# Reading the interface between a minibinder and a NIPSNAP protein

The target is a NIPSNAP domain-containing protein: MSQYQLRVYTLRSPEALVAYENIWSQHIPGMAKHRITTHGVWTVPAAPGSEEPQLYALVSYRDADDVQERLEAYLSSPEFRADMEGFDISQIVGVAESVLTPTADSPLR

The starting minibinder is: MKELKRLLREFARALRNGDEKEAVRAYRQIARIFENNEPYYRESYRQGELPPDDGLSPEEREILEEYFRLAFFAYMFLKRLNQ

Modelled complex:
């Protein structure tokens, strides 16, 4: 059984989004080493009147794992630092998350 | 600012040495500083800059700014999990 999160990253600009999208392809295997499974990554254009587009990532954690501990370990890891090399991390201006519980008939549960 | 600089140095050292437990300890203390004045640190983060401080060389300031940006990103990344 898995614990799910939808993670939402707000980027300063469309250019930052393109760069961060490329970084996320590197994050997938690195997060997997920390028992964080990526199920999908999507981009969302900025709302009208905004230049701040978003990236959505759906991830899951094993039920027995502490989510905070997994994320802290990943963020402190050499894999994360290597993925972020050369990227100005302050281009990510917001991070939000929602904890998701699959419904009984959900294809992901 | 004196406490933040000390913690950022500890955080940087822990990450360079691969000392995960120490990195997390330092990070958690930095996060409490951010919680106590989040709008101030969020604004500095959006500019990509450490808040003003006269006691840093240009070289050390650049180094600590990198770790400040990482720490504030982690703060946003983990914020709701601490509720």
């Amino acid at each position: 059984m898995s614990q799910y999160q939808l993670r939402v990253y707000t980027l300063r600009s469309p250019e930052a989004l393109v760069a961060y999208e490329n970084i996320w392809s590197q994050h997938i295997p690195g997060m997997a080493k920390h028992r964080i499974t990526t199920h999908g990554v999507w981009t969302v254009p900025a709302a009208p009147g905004s230049e701040e587009p978003q990236l959505y990532a759906l991830v899951s954690y094993r039920d027995a794992d502490d989510v905070q501990e997994r994320l802290e370990a990943y963020l402190s890891s050499p894999e994360f630092r290597a993925d972020m090399e050369g990227f100005d991390i302050s281009q990510i201006v917001g991070v939000a998350e929602s904890v998701l519980t699959p419904t009984a008939d959900s294809p992901l549960r | 600012m004196k406490e933040l600089k000390r913690l950022l140095r500890e955080f940087a050292r822990a990450l360079r040495n691969g000392d995960e437990k120490e990195a997390v300890r330092a990070y958690r203390q930095i996060a409490r500083i951010f919680e106590n004045n989040e709008p101030y640190y969020r604004e500095s983060y959006r500019q990509g800059e450490l808040p003003p401080d006269d006691g840093l060389s240009p070289e050390e300031r650049e180094i600590l700014e990198e770790y400040f940006r990482l720490a504030f990103f982690a703060y946003m990344f983990l914020k709701r999990l601490n509720q």

None of these binders has been made or tested, so every structure and binding effect here is a prediction.

## Helix 4 and the target's hydrophobic patch

Would F73Y+A74V+L81N be preferred over the starting sequence for engaging the target? On binder helix 4, F73 nestles among target F80, I89, I92 and V95, while A74 grazes target L75 and L81 grazes target E97.

No, the starting sequence is predicted to bind far better and remains the parent sequence. The variant has no reliable bound structure. Adding a hydroxyl to a greasy pocket may be costly, but the three replacements cannot be judged separately.

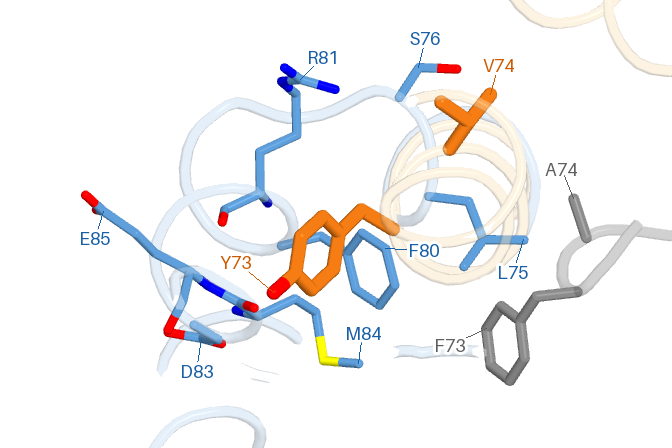
F73Y and A74V laid onto the parent's pose near target L75, F80 and M84, with old side chains gray, new ones orange and target residues blue. Dashes in these pictures mark polar contacts in a single prediction; a bond that most other predictions lack is treated as absent in the text.

Is L15I+R69L+F77T expected to strengthen, weaken or preserve binding? Binder L15, on helix 1, rests against target S76. On helix 4, R69 meets target S90, and F77 lies against target R7, Y9, L71 and L75.

It strengthens binding greatly, by this estimate, and becomes the parent sequence. I15 reaches target R81 as well as S76, and L69 meets target I89. T77 keeps target L71 and L75, plus the hydrogen bond from its own backbone to target R7. Binder Y27 and R28 also settle against target E72. Leucine plausibly suits its hydrophobic neighbour, and the smaller threonine may let the helices seat better, though no replacement earns the credit alone.

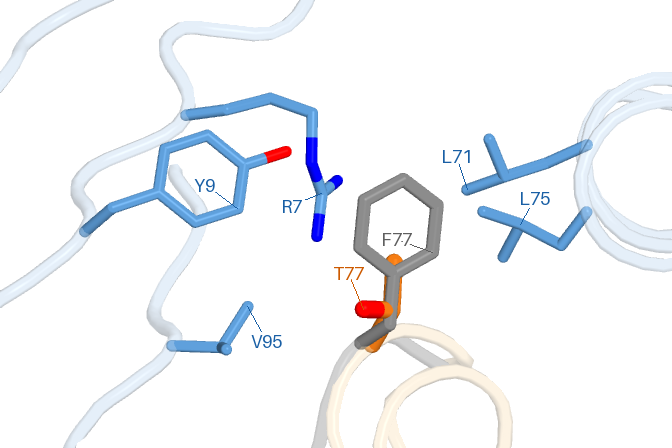
F77T beside target R7, Y9, L71, L75 and V95.

## Helix 2 and the neighbouring loops

Is the binder predicted to hold the target better with R28K+G48F+R80N? Binder R28, on helix 2, lies along target E72 and forms a salt bridge with it. Loop residue G48 only brushes target S90, as R80 on helix 4 does target Q68.

No, predicted binding is worse. F48 gains contact with target D88 and S90, and N80 touches target E97 and hydrogen-bonds to the backbone of target V95. K28 keeps the salt bridge, but binder positions 24, 27 and 28 all stop packing against E72. That loosening of helix 2 may outweigh the gains.

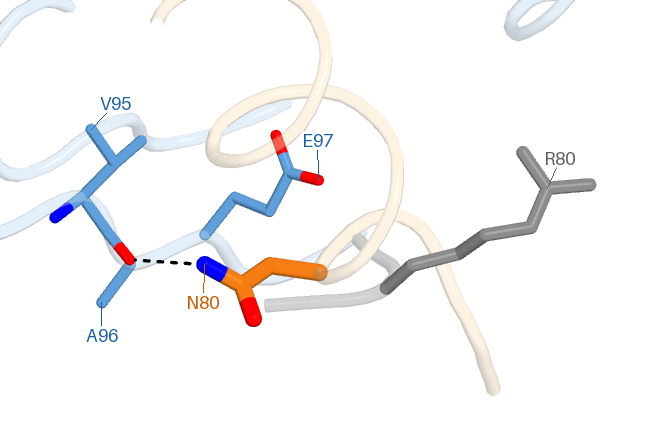
R80N near target V95, A96 and E97, with the old binder laid onto the new pose.

Where does E20T land relative to the parent sequence? Binder E20, on helix 2, leans on target A73.

It is predicted to be on par, and is not kept. T20 still meets A73, so a short polar side chain seems sufficient. Elsewhere, binder L81 picks up target V67 and Q68, while T77 loses its hydrogen bond to target R7.

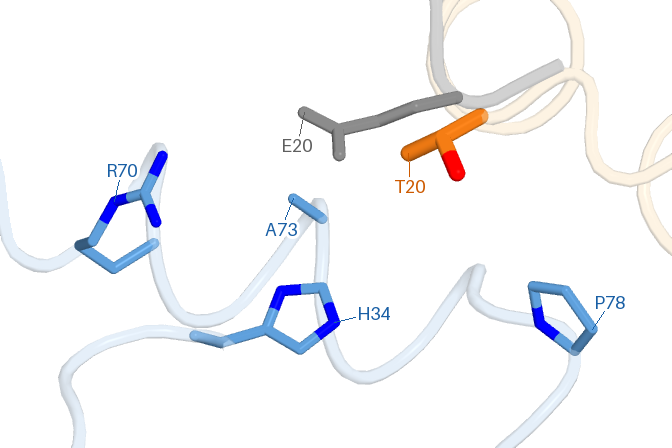
E20T with target H34, R70, A73 and P78.

Is G18Q+E20A+R28N computed to be affinity-enhancing, affinity-reducing or affinity-neutral? Binder G18 sits in a loop just within reach of target P78, while E20 meets target A73 and R28 pairs with target E72.

It is affinity-reducing in the prediction. Q18 now rests on P78, but A20 only skims target S76, and N28 hardly reaches target Q68 and E72. Binder Y27 also loses E72. A short, neutral asparagine cannot form the salt bridge, which is a plausible cause, although the other replacements may contribute.

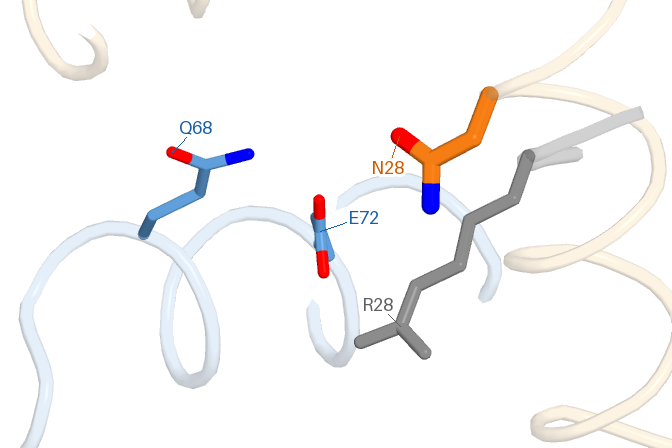
R28N beside target Q68 and E72.

## Around target L71, E72 and L75

True or false: with L78I, the binder is no longer predicted to bind as well as the parent sequence? Binder L78, on helix 4, sits against target L71, E72 and L75.

False; it is expected to bind about as well, and the parent stays. I78 keeps those neighbours and adds target Q68, while binder T77 loses its hydrogen bond to target R7. The patch appears to accept either shape of a medium-sized hydrophobic side chain.

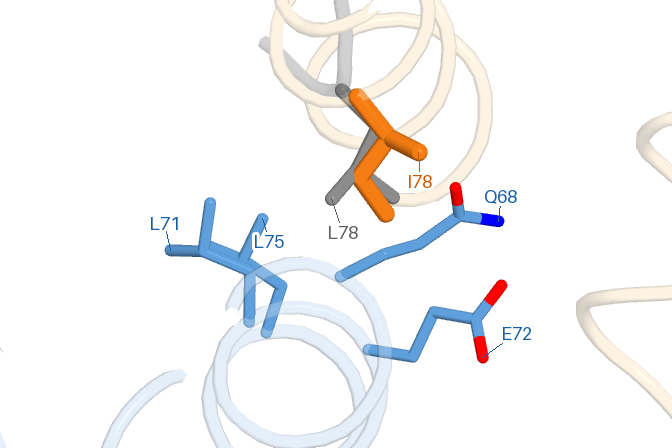
L78I among target Q68, L71, E72 and L75.

Would Y45L+E66K+L78P be preferred over the parent sequence? Binder Y45, on helix 3, touches target I89 and S90 and hydrogen-bonds to the target backbone at I89 and I92. On helix 4, E66 forms a salt bridge with target R81, and L78 covers target L71, E72 and L75.

No, the parent is predicted to bind far better, and the variant cannot be placed with confidence. Each replacement is suspect: leucine lacks tyrosine's hydroxyl, lysine brings positive charge toward an arginine, and proline tends to break helices.

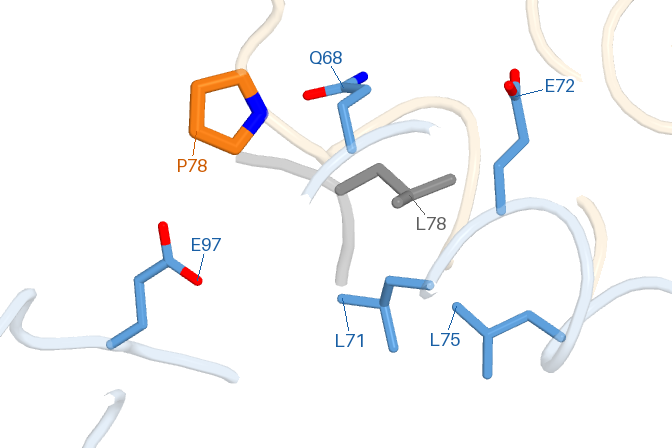
L78P laid onto the parent's pose near target Q68, L71, E72, L75 and E97.

What is the best estimate for R28P: stronger, weaker or preserved binding? Binder R28 offers target E72 both a packing surface and an opposite charge.

Much weaker, by this estimate. P28 makes no lasting target contact, binder F11 loses target S76, and E20 loses target A73. Proline removes the salt bridge and probably distorts helix 2, so the penalty need not reflect charge alone.

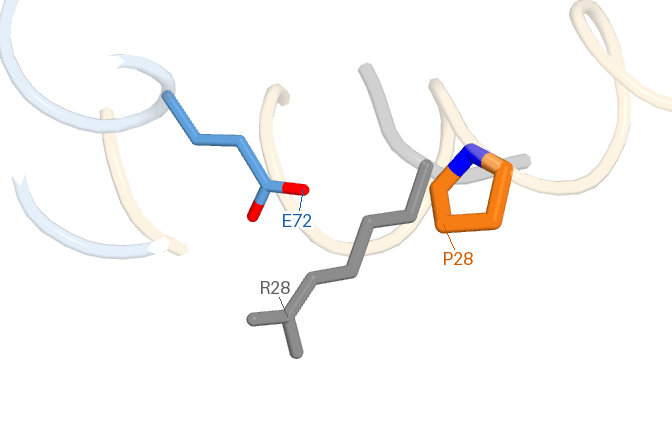
R28P with target E72.

## The rim near target S76 and R81

Is the binder expected to engage the target better with Y67Q? Binder Y67, on helix 4, lies against target R81 and hydrogen-bonds to it.

No, modelled binding is about the same, so the parent stays. Q67 keeps the hydrogen bond without the packing. Binder E66 loses its salt bridge to R81, and L70 slips off target F80 and I89. The ring seems dispensable, at least when a polar partner for R81 remains.

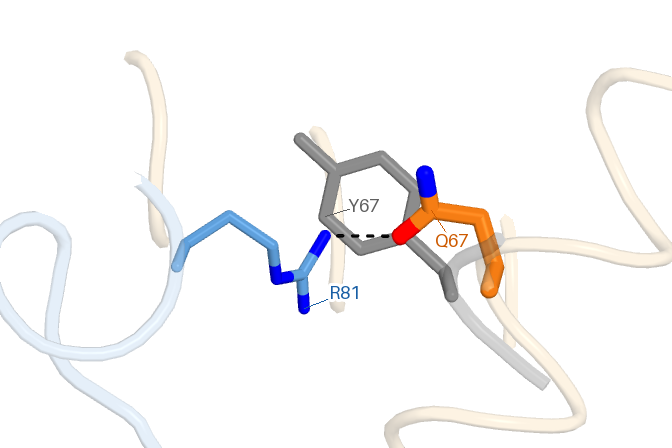
Y67Q beside target R81.

Where does Y27F+E66I+A74V land relative to the parent sequence? Binder Y27, on helix 2, rests on target E72. On helix 4, E66 pairs with target R81 and A74 touches target L75.

Below it, in predicted binding. F27 only grazes target E72 and S76, I66 gives up the salt bridge, and V74 still meets L75. Binder F11 and I15 both lose target S76. Removing polar groups beside charged target residues may hurt, as may a bulkier position 74. The salt bridge alone is a doubtful explanation, since Y67Q loses it too.

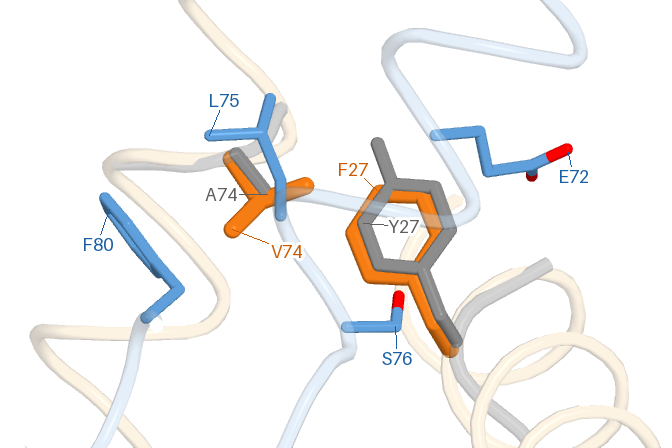
Y27F and A74V with target E72, L75, S76 and F80.

Should F11D be classed as enhancing, reducing or neutral for predicted affinity? Binder F11, on helix 1, leans against target S76.

Neutral, as computed, and it is not carried forward. D11 has no stable contact with the target. Trading a large ring for a small acid at so little cost suggests that this contact contributes little.

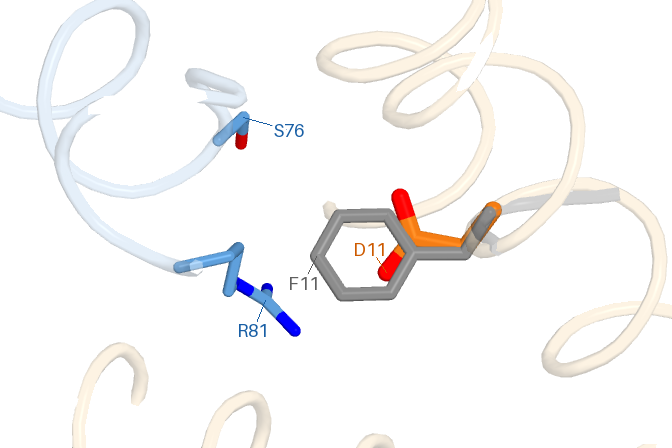
F11D near target S76 and R81.

## Across the binder's helices

True or false: R46Q+G48L+L78H is predicted to bind less well than the parent sequence? Binder R46, on helix 3, hydrogen-bonds through its backbone to target R12, despite their like charges. G48 skims target S90, and L78 contacts target L71, E72 and L75.

True; it is predicted to bind far less well, with no dependable bound arrangement. Polar histidine may suit the target's leucines poorly, which would fit the tolerance for isoleucine, but the other two replacements could also be responsible.

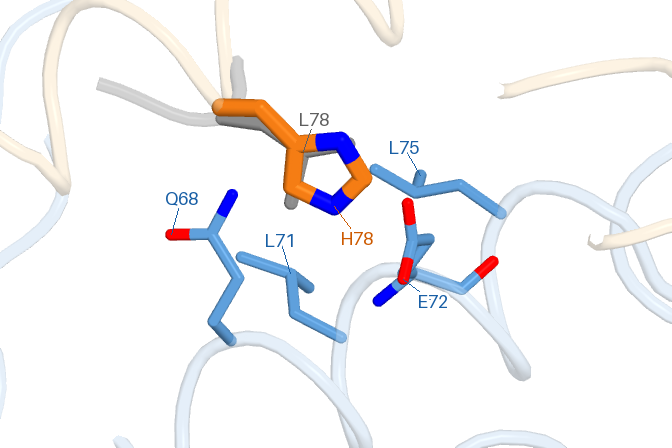
L78H laid onto the parent's pose beside target Q68, L71, E72 and L75.

Would Y27R be preferred over the parent sequence for engaging the target? Binder Y27 lies against target E72, next to the salt bridge made by binder R28.

Yes, it is predicted to bind better and becomes the parent sequence. R27 keeps the packing and adds its own salt bridge to E72, probably because arginine combines a long stem with a positive tip. Helix 4 also adjusts: F73 gains target L75, and T77 and R80 engage target V95, while M76 loses V95 and L70 loses target I89.

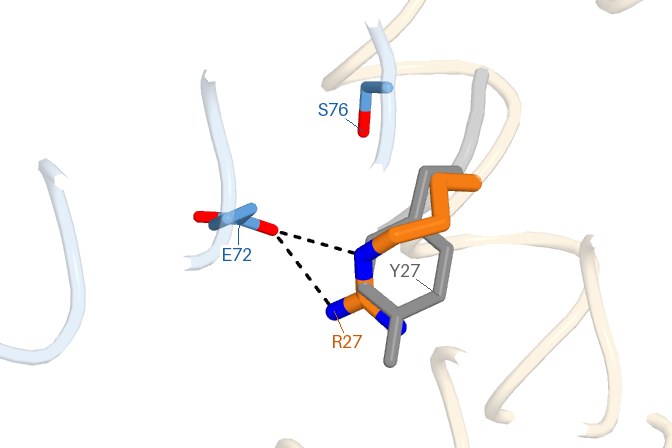
Y27R beside target E72 and S76.

Is E20M expected to strengthen, weaken or preserve binding? In the new parent sequence, binder E20 only brushes target R70 and A73.

It weakens binding, by this estimate. Yet M20 settles against target A73 and S77, and binder L70 regains target I89. The contacts do not explain the loss.

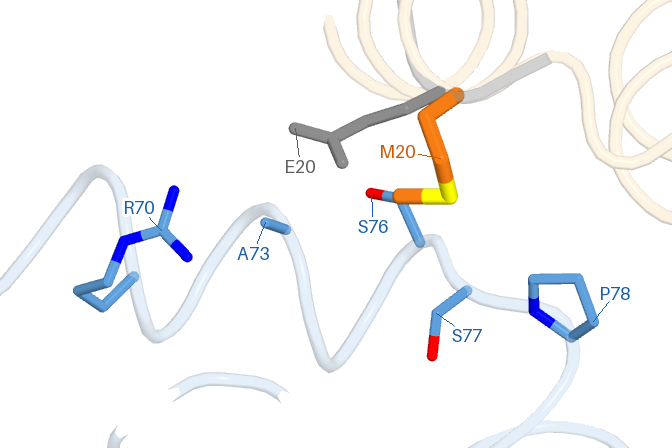
E20M with target R70, A73, S76, S77 and P78.

Is the binder predicted to bind better with A12L? Binder A12, on helix 1, has no consistent contact with the target.

No, the prediction is about the same, and the parent stays. L12 makes no lasting contact either, so its extra hydrophobic surface presumably goes unused by the target.

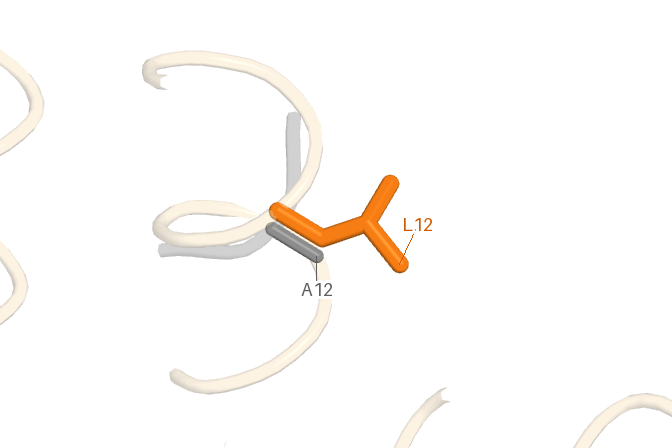
A12L, with no target residue close enough to be drawn.

Where does Y45R land relative to the parent sequence? Binder Y45 rests on target I89 and S90 while hydrogen-bonding to the target backbone at I89 and I92.

Far below it, according to the prediction. R45 keeps those hydrogen bonds and the S90 contact but no longer packs against I89, and binder T77 loses target V95. Hydrogen bonding alone seems insufficient here, and the ring's fit against I89 probably matters.

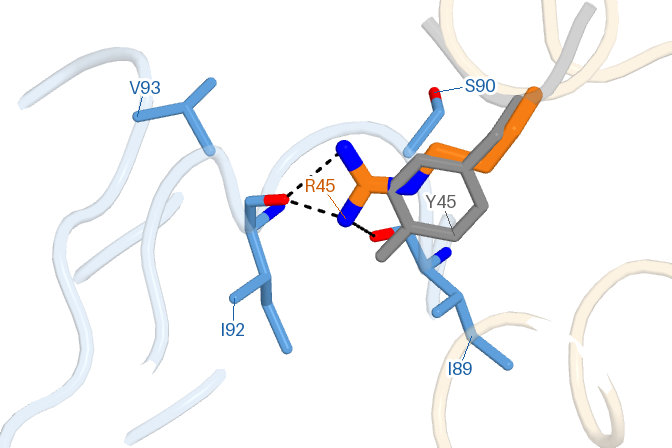
Y45R among target I89, S90, I92 and V93.

## The whole interface

The best design carries L15I+Y27R+R69L+F77T. It has a confidently modelled interface and is predicted to bind far better than the start.

Its sequence is: MKELKRLLREFARAIRNGDEKEAVRARRQIARIFENNEPYYRESYRQGELPPDDGLSPEEREILEEYFLLAFFAYMTLKRLNQ

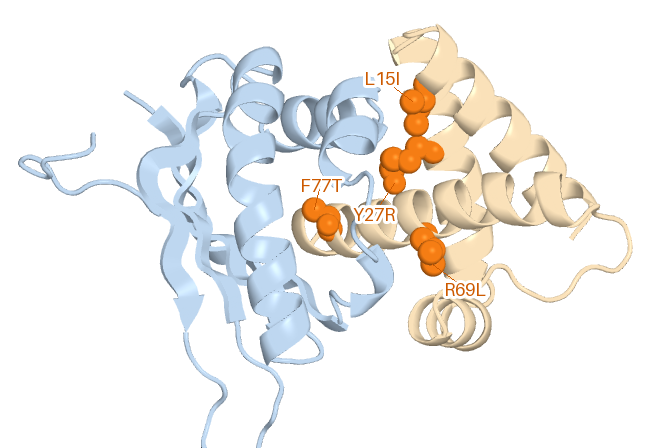
The final complex, with the target pale blue, the binder pale orange and side chains that differ from the start as orange spheres.

The predictions favor a largely hydrophobic face on binder helix 4. F73 sits among target F80, I89, I92 and V95, flanked by binder L69 and L70. Leucine or isoleucine at binder position 78 covers target L71 and L75, alongside a compact T77. The benefit of binder I15, L69 and T77 is known only as a set.

Around that core, the predictions favor arginines at binder positions 27 and 28 to pair with target E72, and tyrosine at 45 to both pack and hydrogen-bond at target I89. Binder positions 11, 12 and 67 tolerate the replacements tried, and position 20 accepts glutamate or threonine.

In the binder, the predictions argue against proline at 28, arginine at 45 and methionine at 20. Tyrosine at 73, valine at 74, and proline or histidine at 78 also look risky, though each appears only in combination with other replacements.